# A nanobody against a DUF4222 domain-containing protein

A leucine, flanked in sequence by a histidine and an isoleucine, sits on a strand of the target, a DUF4222 domain-containing protein. Around it, hydrophobic side chains mix with polar and charged ones.

Target sequence: MNKTNLSNQTTERNQPEFLVGDVVVLTKECRTFKSNDLFEVKNKTLTRLWTIKSENHLILVSSKEIRTATVAELNAKRRLTSAEQALAEVS

Starting nanobody (VHH): EVQLLESGGGLVQPGGSLRLSCAASGFTRGDYLLSWVRQAPGKGPEWVSGIRSSNGNTYYADSVKGRFTISRDNSKNTLYLQMNSLRAEDTAVYYCAKINLSPDSNSRDYRGQGTLVTVSS

This is the structural model for those sequences.
Amino acid sequence: MNKTNLSNQTTERNQPEFLVGDVVVLTKECRTFKSNDLFEVKNKTLTRLWTIKSENHLILVSSKEIRTATVAELNAKRRLTSAEQALAEVS
Amino acid sequence: EVQLLESGGGLVQPGGSLRLSCAASGFTRGDYLLSWVRQAPGKGPEWVSGIRSSNGNTYYADSVKGRFTISRDNSKNTLYLQMNSLRAEDTAVYYCAKINLSPDSNSRDYRGQGTLVTVSS
């Protein structure tokens, strides 16, 4: 009997990865640019790249090259290492 | 209507040079980024360089700094990419793109059909 048909159709495929105004940092996947800045997402282009901006930089990156900044990073105003992240999150 | 037409691609040996051109027409005023974006076979798009219209500032991916130079000739509405010290990993289709930076809902981005650069011995 029974099969747990989990897939509920098609509703999840359209979720935006980022929104304009999101604050992001570069990930290790980003080999084209190095920075610990916080960046603001400005738009998504036809080329499937995101335009992101910090105080000193305006660059285009793919979704894999960014992630949302954590609360700890927002407070520090920069990207944190994994160790820094763990220390900040303990409280 | 904005149109972008790339040229200058070809086959070149490692260490060689090429100059890409992008003839642009239908320019409008506003804040935009004229960019070069490349895509190697089987890979996602990679941004290479850009010039911002509002201030003329240039930007480069770290992978090309010191080797590539973006420039613009406003009298001819032409964007250039001078590529020096080419490497096999620079092999890709290179696209010229106009990226809208204005918040206007009527603005849109444009991209050409691309020009192939092959770096091979």

Every structure and binding effect here is computed, not measured. Residues are numbered sequentially along each chain, without an antibody numbering scheme. The starting design, which has no reliably modelled position on the target, is the first running best.

## The CDR3 and CDR2 loops

Q: How does Y110V, in the binder's CDR3, change affinity for the target?

A: It is predicted to lower it. Neither version docks convincingly, so no contact explains the cost of trading tyrosine for the smaller valine. The mutation is dropped.

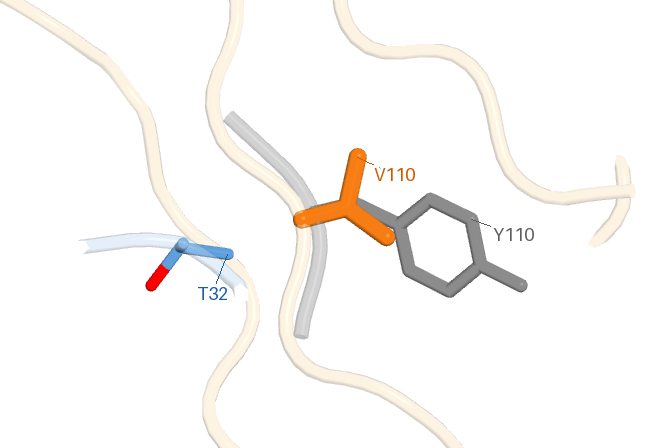
Y110V near target T32, with the old binder laid onto the new pose, the old side chain gray, the new one orange and target residues blue. Throughout, dashed lines are the polar contacts of just the one model drawn; the description keeps to bonds found in a majority of the models.

Q: Does S54K, in CDR2, damage the interface?

A: No, predicted binding holds about level. With or without the added positive charge, the binder's placement is uncertain. The starting design remains the running best.

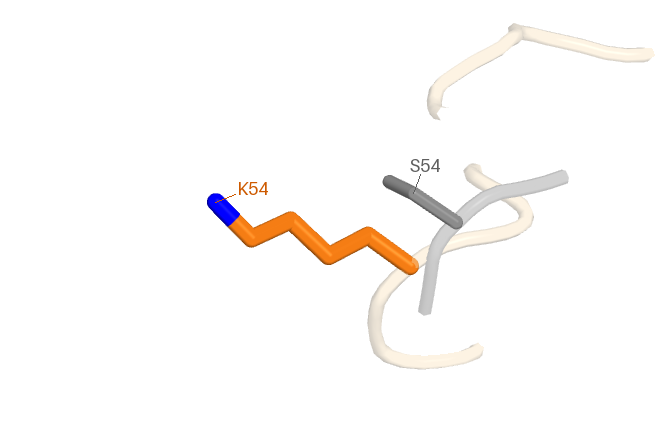
S54K, with no target residue close enough to be drawn.

Q: Is R52E, in CDR2, worth making?

A: Probably, yes. A gain in binding is predicted. The binder now takes a definite position, with its E52 against target L58. The mutation reverses a charge near target K53, so it may relieve repulsion from that lysine. This design becomes the running best.

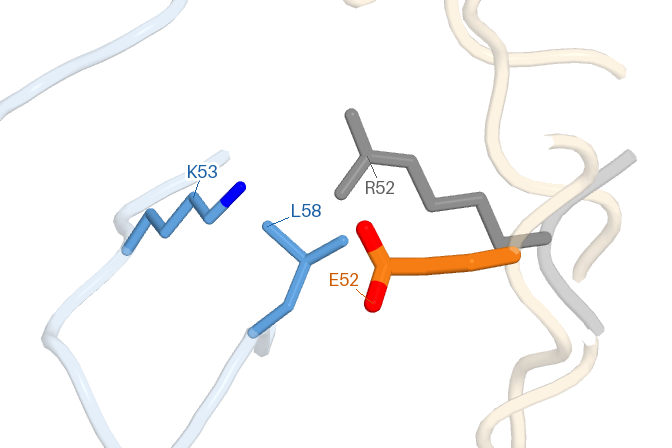
R52E with target K53 and L58.

## The CDRs and the target's strands

Q: How do L33I in CDR1 and E52L in CDR2 together change affinity?

A: They are predicted to lower it sharply. Binder L33 and E52 both rest on target L58, and the mutant loses its clear placement. Both replacements are hydrophobic, so being greasy is apparently not enough beside this leucine. Their effects cannot be separated, and neither is kept.

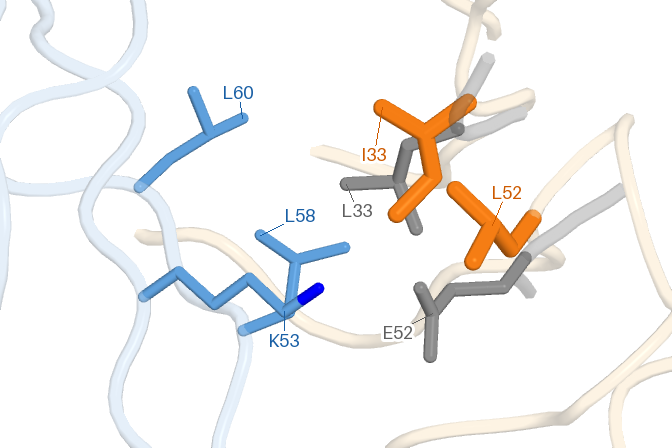
L33I and E52L with target K53, L58 and L60.

Q: Does pairing E52D with Y59T in CDR2 harm the interface?

A: Yes, binding is expected to suffer. Binder E52 contacts target L58, while binder Y59 lies against target H57 and L58. With both shortened, no dependable pose emerges. Losing the aromatic surface may matter, but the trial does not isolate it. Both mutations are discarded.

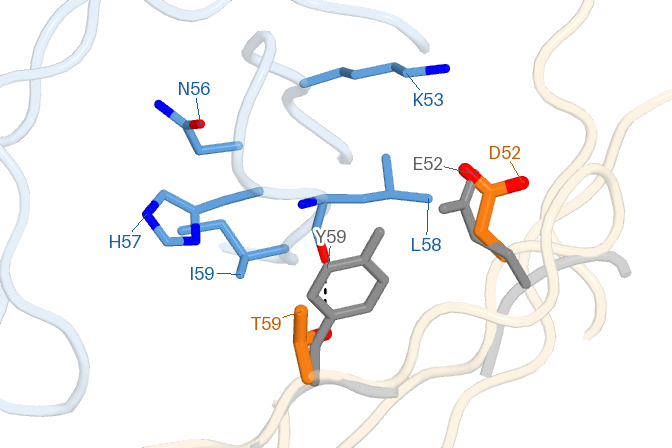
E52D and Y59T with target K53, N56, H57, L58 and I59.

Q: Are I99V and N100D, in CDR3, worth making together?

A: Probably not; binding is predicted to fall. Binder I99 nestles among target T45, L46, T51 and L60, whereas binder N100 only grazes target N43. The mutant cannot be placed reliably. Valine may fill the space less well, or the new charge may be unwelcome. The running best stands.

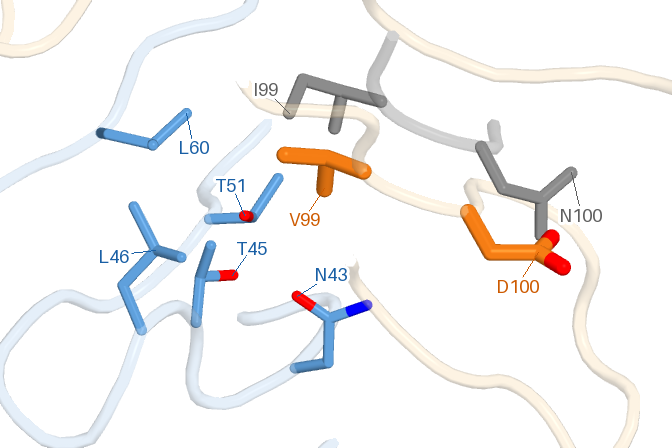
I99V and N100D with target N43, T45, L46, T51 and L60.

Q: What does E52F do to affinity?

A: It is predicted to cut it greatly. The glutamate's contact with target L58 gives way to an uncertain pose. Phenylalanine often packs well against leucine, but here its bulk or lack of charge seems to outweigh that. It is rejected.

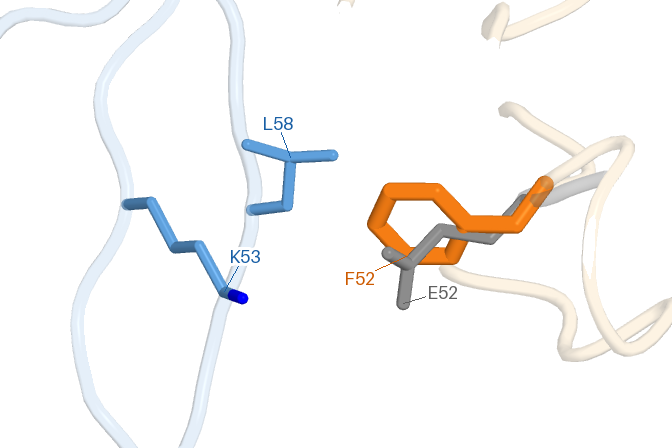
E52F with target K53 and L58.

Q: Does E52I damage the interface?

A: Yes, modelled binding weakens. Glutamate sits against target L58, but isoleucine leaves the binder without a settled position. Together with the phenylalanine result, this suggests that the position prefers an acidic side chain to a hydrophobic one. The binder keeps E52.

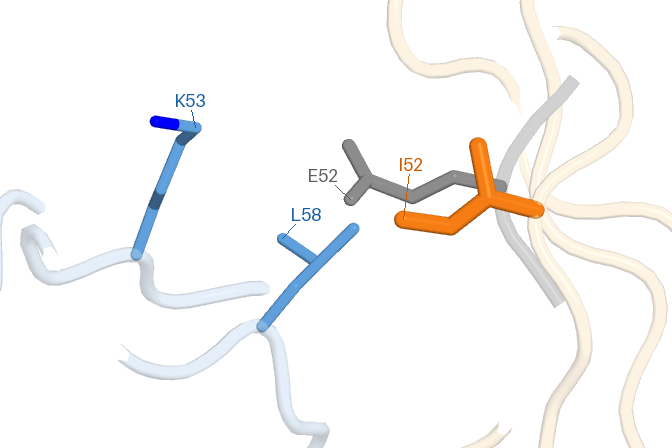
E52I with target K53 and L58.

Q: Is L101W, in CDR3, worth it?

A: Probably not; weaker binding is predicted. Binder L101 meets target L58, leucine against leucine, and the tryptophan version has no trustworthy pose. The large ring may not fit, and the leucine stays.

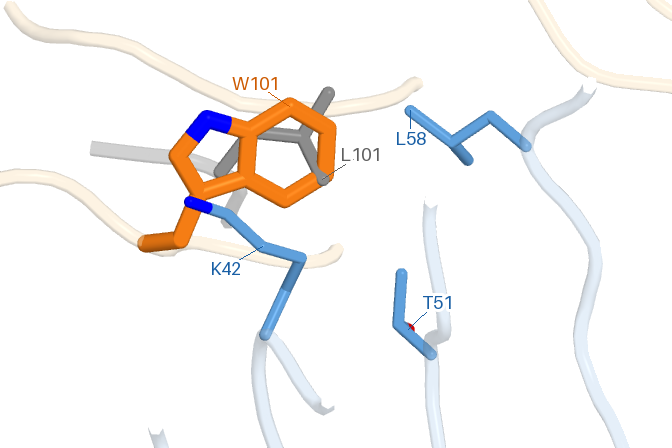
L101W with target K42, T51 and L58.

Q: How does L33Y, in CDR1, change affinity?

A: It is predicted to raise it greatly. Binder L33 touches only target L58. Tyrosine keeps that contact, reaches target L60 and hydrogen bonds to the L58 backbone. A ring tipped with a hydroxyl plausibly suits a strand that offers both nonpolar side chains and polar backbone. Although binder I99 loses touch with target L46, the design with R52E and L33Y becomes the running best.

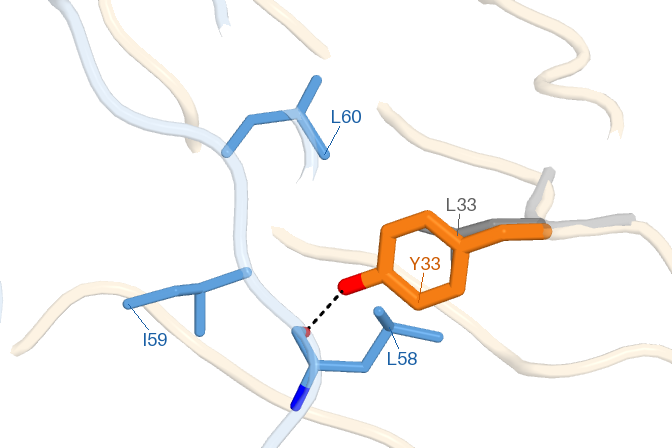
L33Y with target L58, I59 and L60.

## The end of CDR3 and the surface around target L58

Q: Does D109Y, in CDR3, harm the interface?

A: Yes, predicted binding suffers badly. Binder D109 hydrogen bonds to target N43. With tyrosine, the binder docks differently and the ring lies against target T32 and F33. That new packing apparently fails to make up for the arrangement it replaces, and the mutation is dropped.

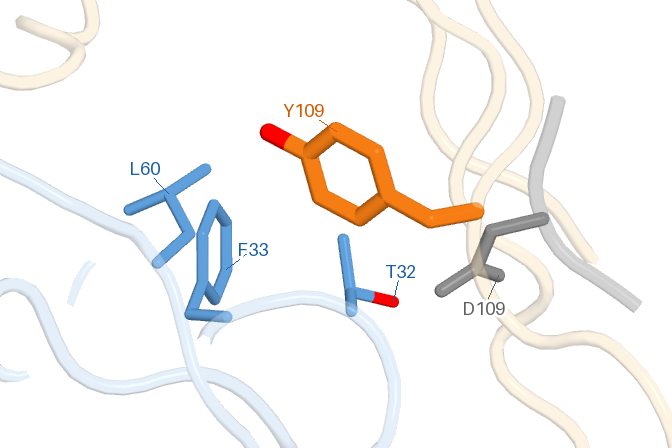
D109Y with target T32, F33 and L60, the old binder laid onto the new pose.

Q: With Y33 now in the binder, is E52F worth making?

A: Probably not; binding is predicted to fall steeply. In this running best, binder E52 forms a salt bridge with target K53 as well as touching target L58. Phenylalanine preserves the leucine contact but cannot pair with lysine, which points to the lost charge as a cause. The glutamate stays.

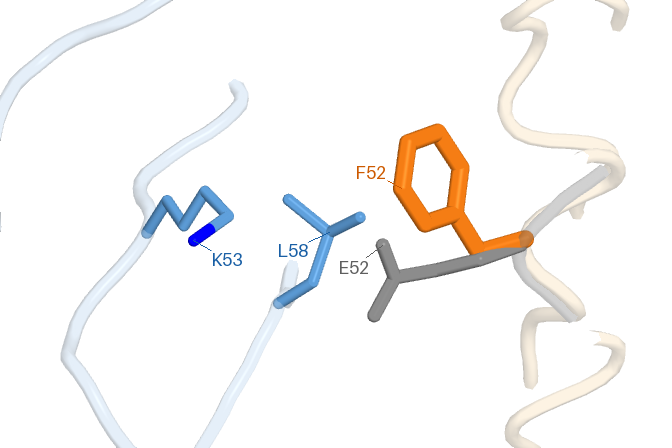
E52F beside target K53 and L58.

Q: How does Y33N affect affinity?

A: A large drop is predicted. Binder Y33 covers target L58 and L60 and bonds to the L58 backbone, while the asparagine version finds no clear pose. Asparagine can form hydrogen bonds, but probably lacks the reach and packing surface needed here. It is not kept.

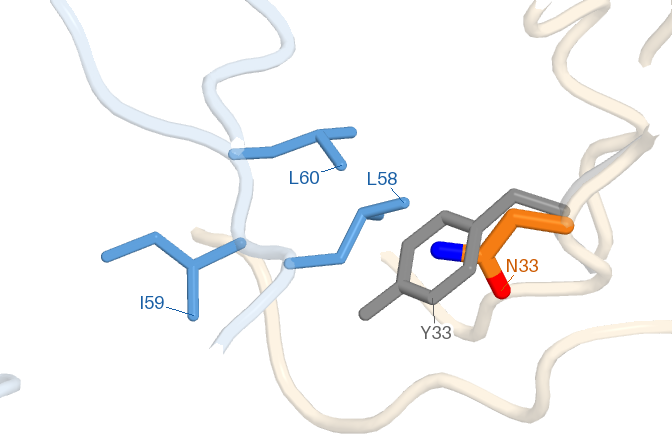
Y33N with target L58, I59 and L60.

Q: Does Y110L, in CDR3, damage the interface?

A: No, binding is expected to hold. Binder Y110 merely brushes target L46, and leucine makes no lasting target contact, so there seems to be little to lose. The running best keeps its tyrosine.

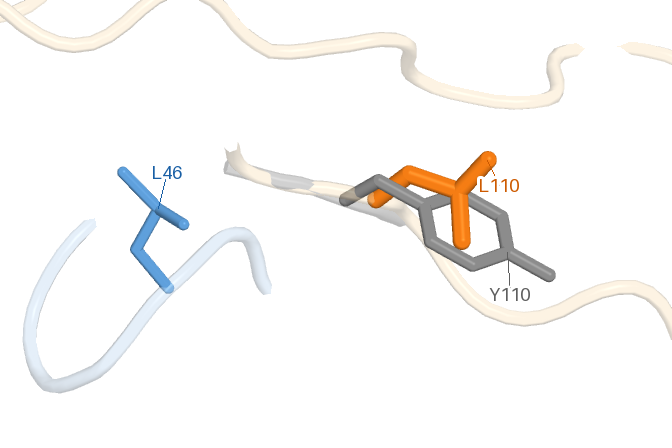
Y110L with target L46.

Q: Is the combination of Y33N and L101N worth it?

A: Probably not; a large loss of binding is predicted. Binder Y33 and L101 both press on target L58, and the tyrosine adds its backbone hydrogen bond and its contact with target L60. With asparagines in their place, the pose is uncertain. Y33N alone is already very costly, so the share due to L101N is unknown. Both are discarded.

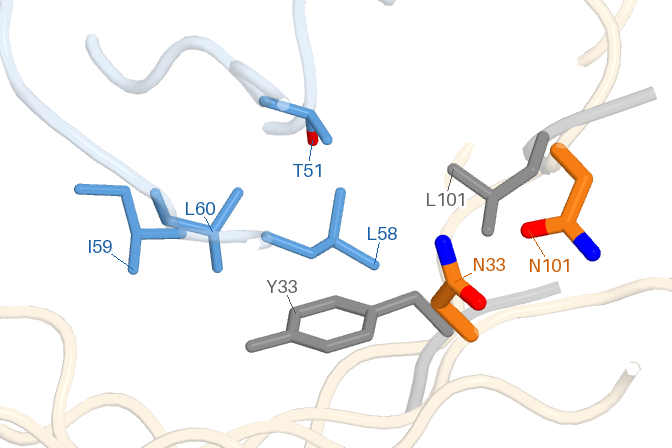
Y33N and L101N with target T51, L58, I59 and L60.

Q: How do G30S in CDR1 and E52D in CDR2 together change affinity?

A: They are predicted to raise it. Binder position 30 makes no persistent target contact as either glycine or serine. Binder D52 still touches target L58 and remains negative, but lacks the glutamate's salt bridge to target K53. The contacts do not explain the gain, and neither mutation can take sole credit. Both enter the running best.

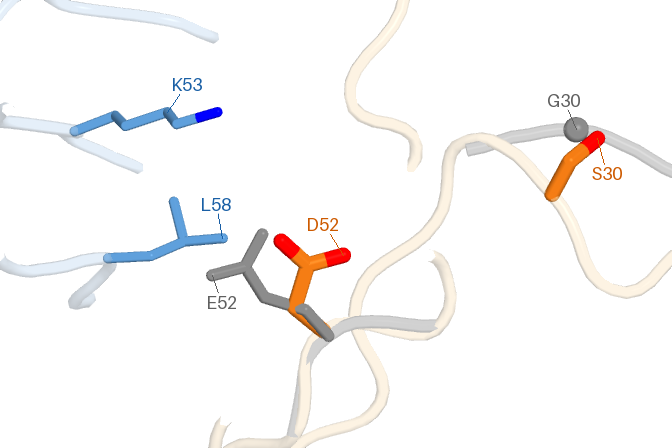
G30S and E52D with target K53 and L58.

## The whole interface

The best design overall carries G30S, L33Y and R52D relative to the start. It is predicted to bind far better, and its interface is modelled with confidence.

Final sequence: EVQLLESGGGLVQPGGSLRLSCAASGFTRSDYYLSWVRQAPGKGPEWVSGIDSSNGNTYYADSVKGRFTISRDNSKNTLYLQMNSLRAEDTAVYYCAKINLSPDSNSRDYRGQGTLVTVSS

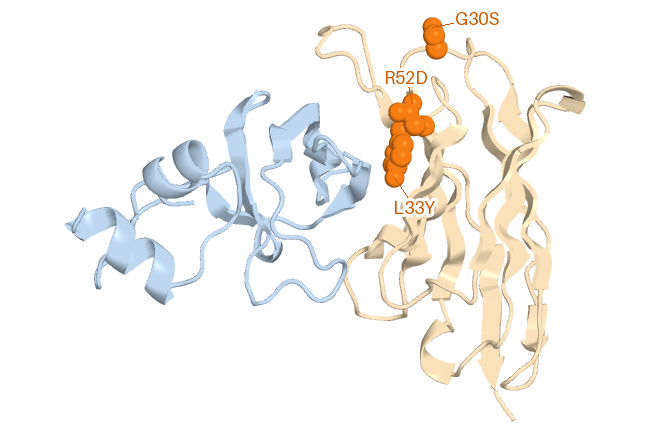
The final complex, with the target pale blue, the binder pale orange and the side chains that differ from the start as orange spheres.

The predictions favor a binder that surrounds target L58. The clearest gain comes from tyrosine at binder position 33, which combines packing on target L58 and L60 with a hydrogen bond to the strand's backbone. Binder position 52 does best with an acid, although a salt bridge is not required. Binder Y59 adds a ring against target H57 and L58.

In the final model, CDR3 covers the neighboring surface. Binder I99 meets target T45, T51 and L60, binder A97 touches target L46, and the backbone of binder N100 bonds to target N43. Binder D109 now rests on target T45 and hydrogen bonds to the backbone of target L46.

The framework also makes contacts, though no trial tests them. Binder V37, P45 and R111 lie on the patch formed by target L46, R48 and L49. Binder W47 meets target T32, I59 and L60, and binder D62 hydrogen bonds to the backbone of target T32 and K34.

The predictions disfavor arginine or hydrophobic replacements at binder position 52, asparagine at 33, tryptophan at 101 and tyrosine at 109, as well as valine at 110 in the starting design. They favor tyrosine at 33, acidic side chains at 52 and 109, and keeping medium-sized hydrophobic ones at 99 and 101.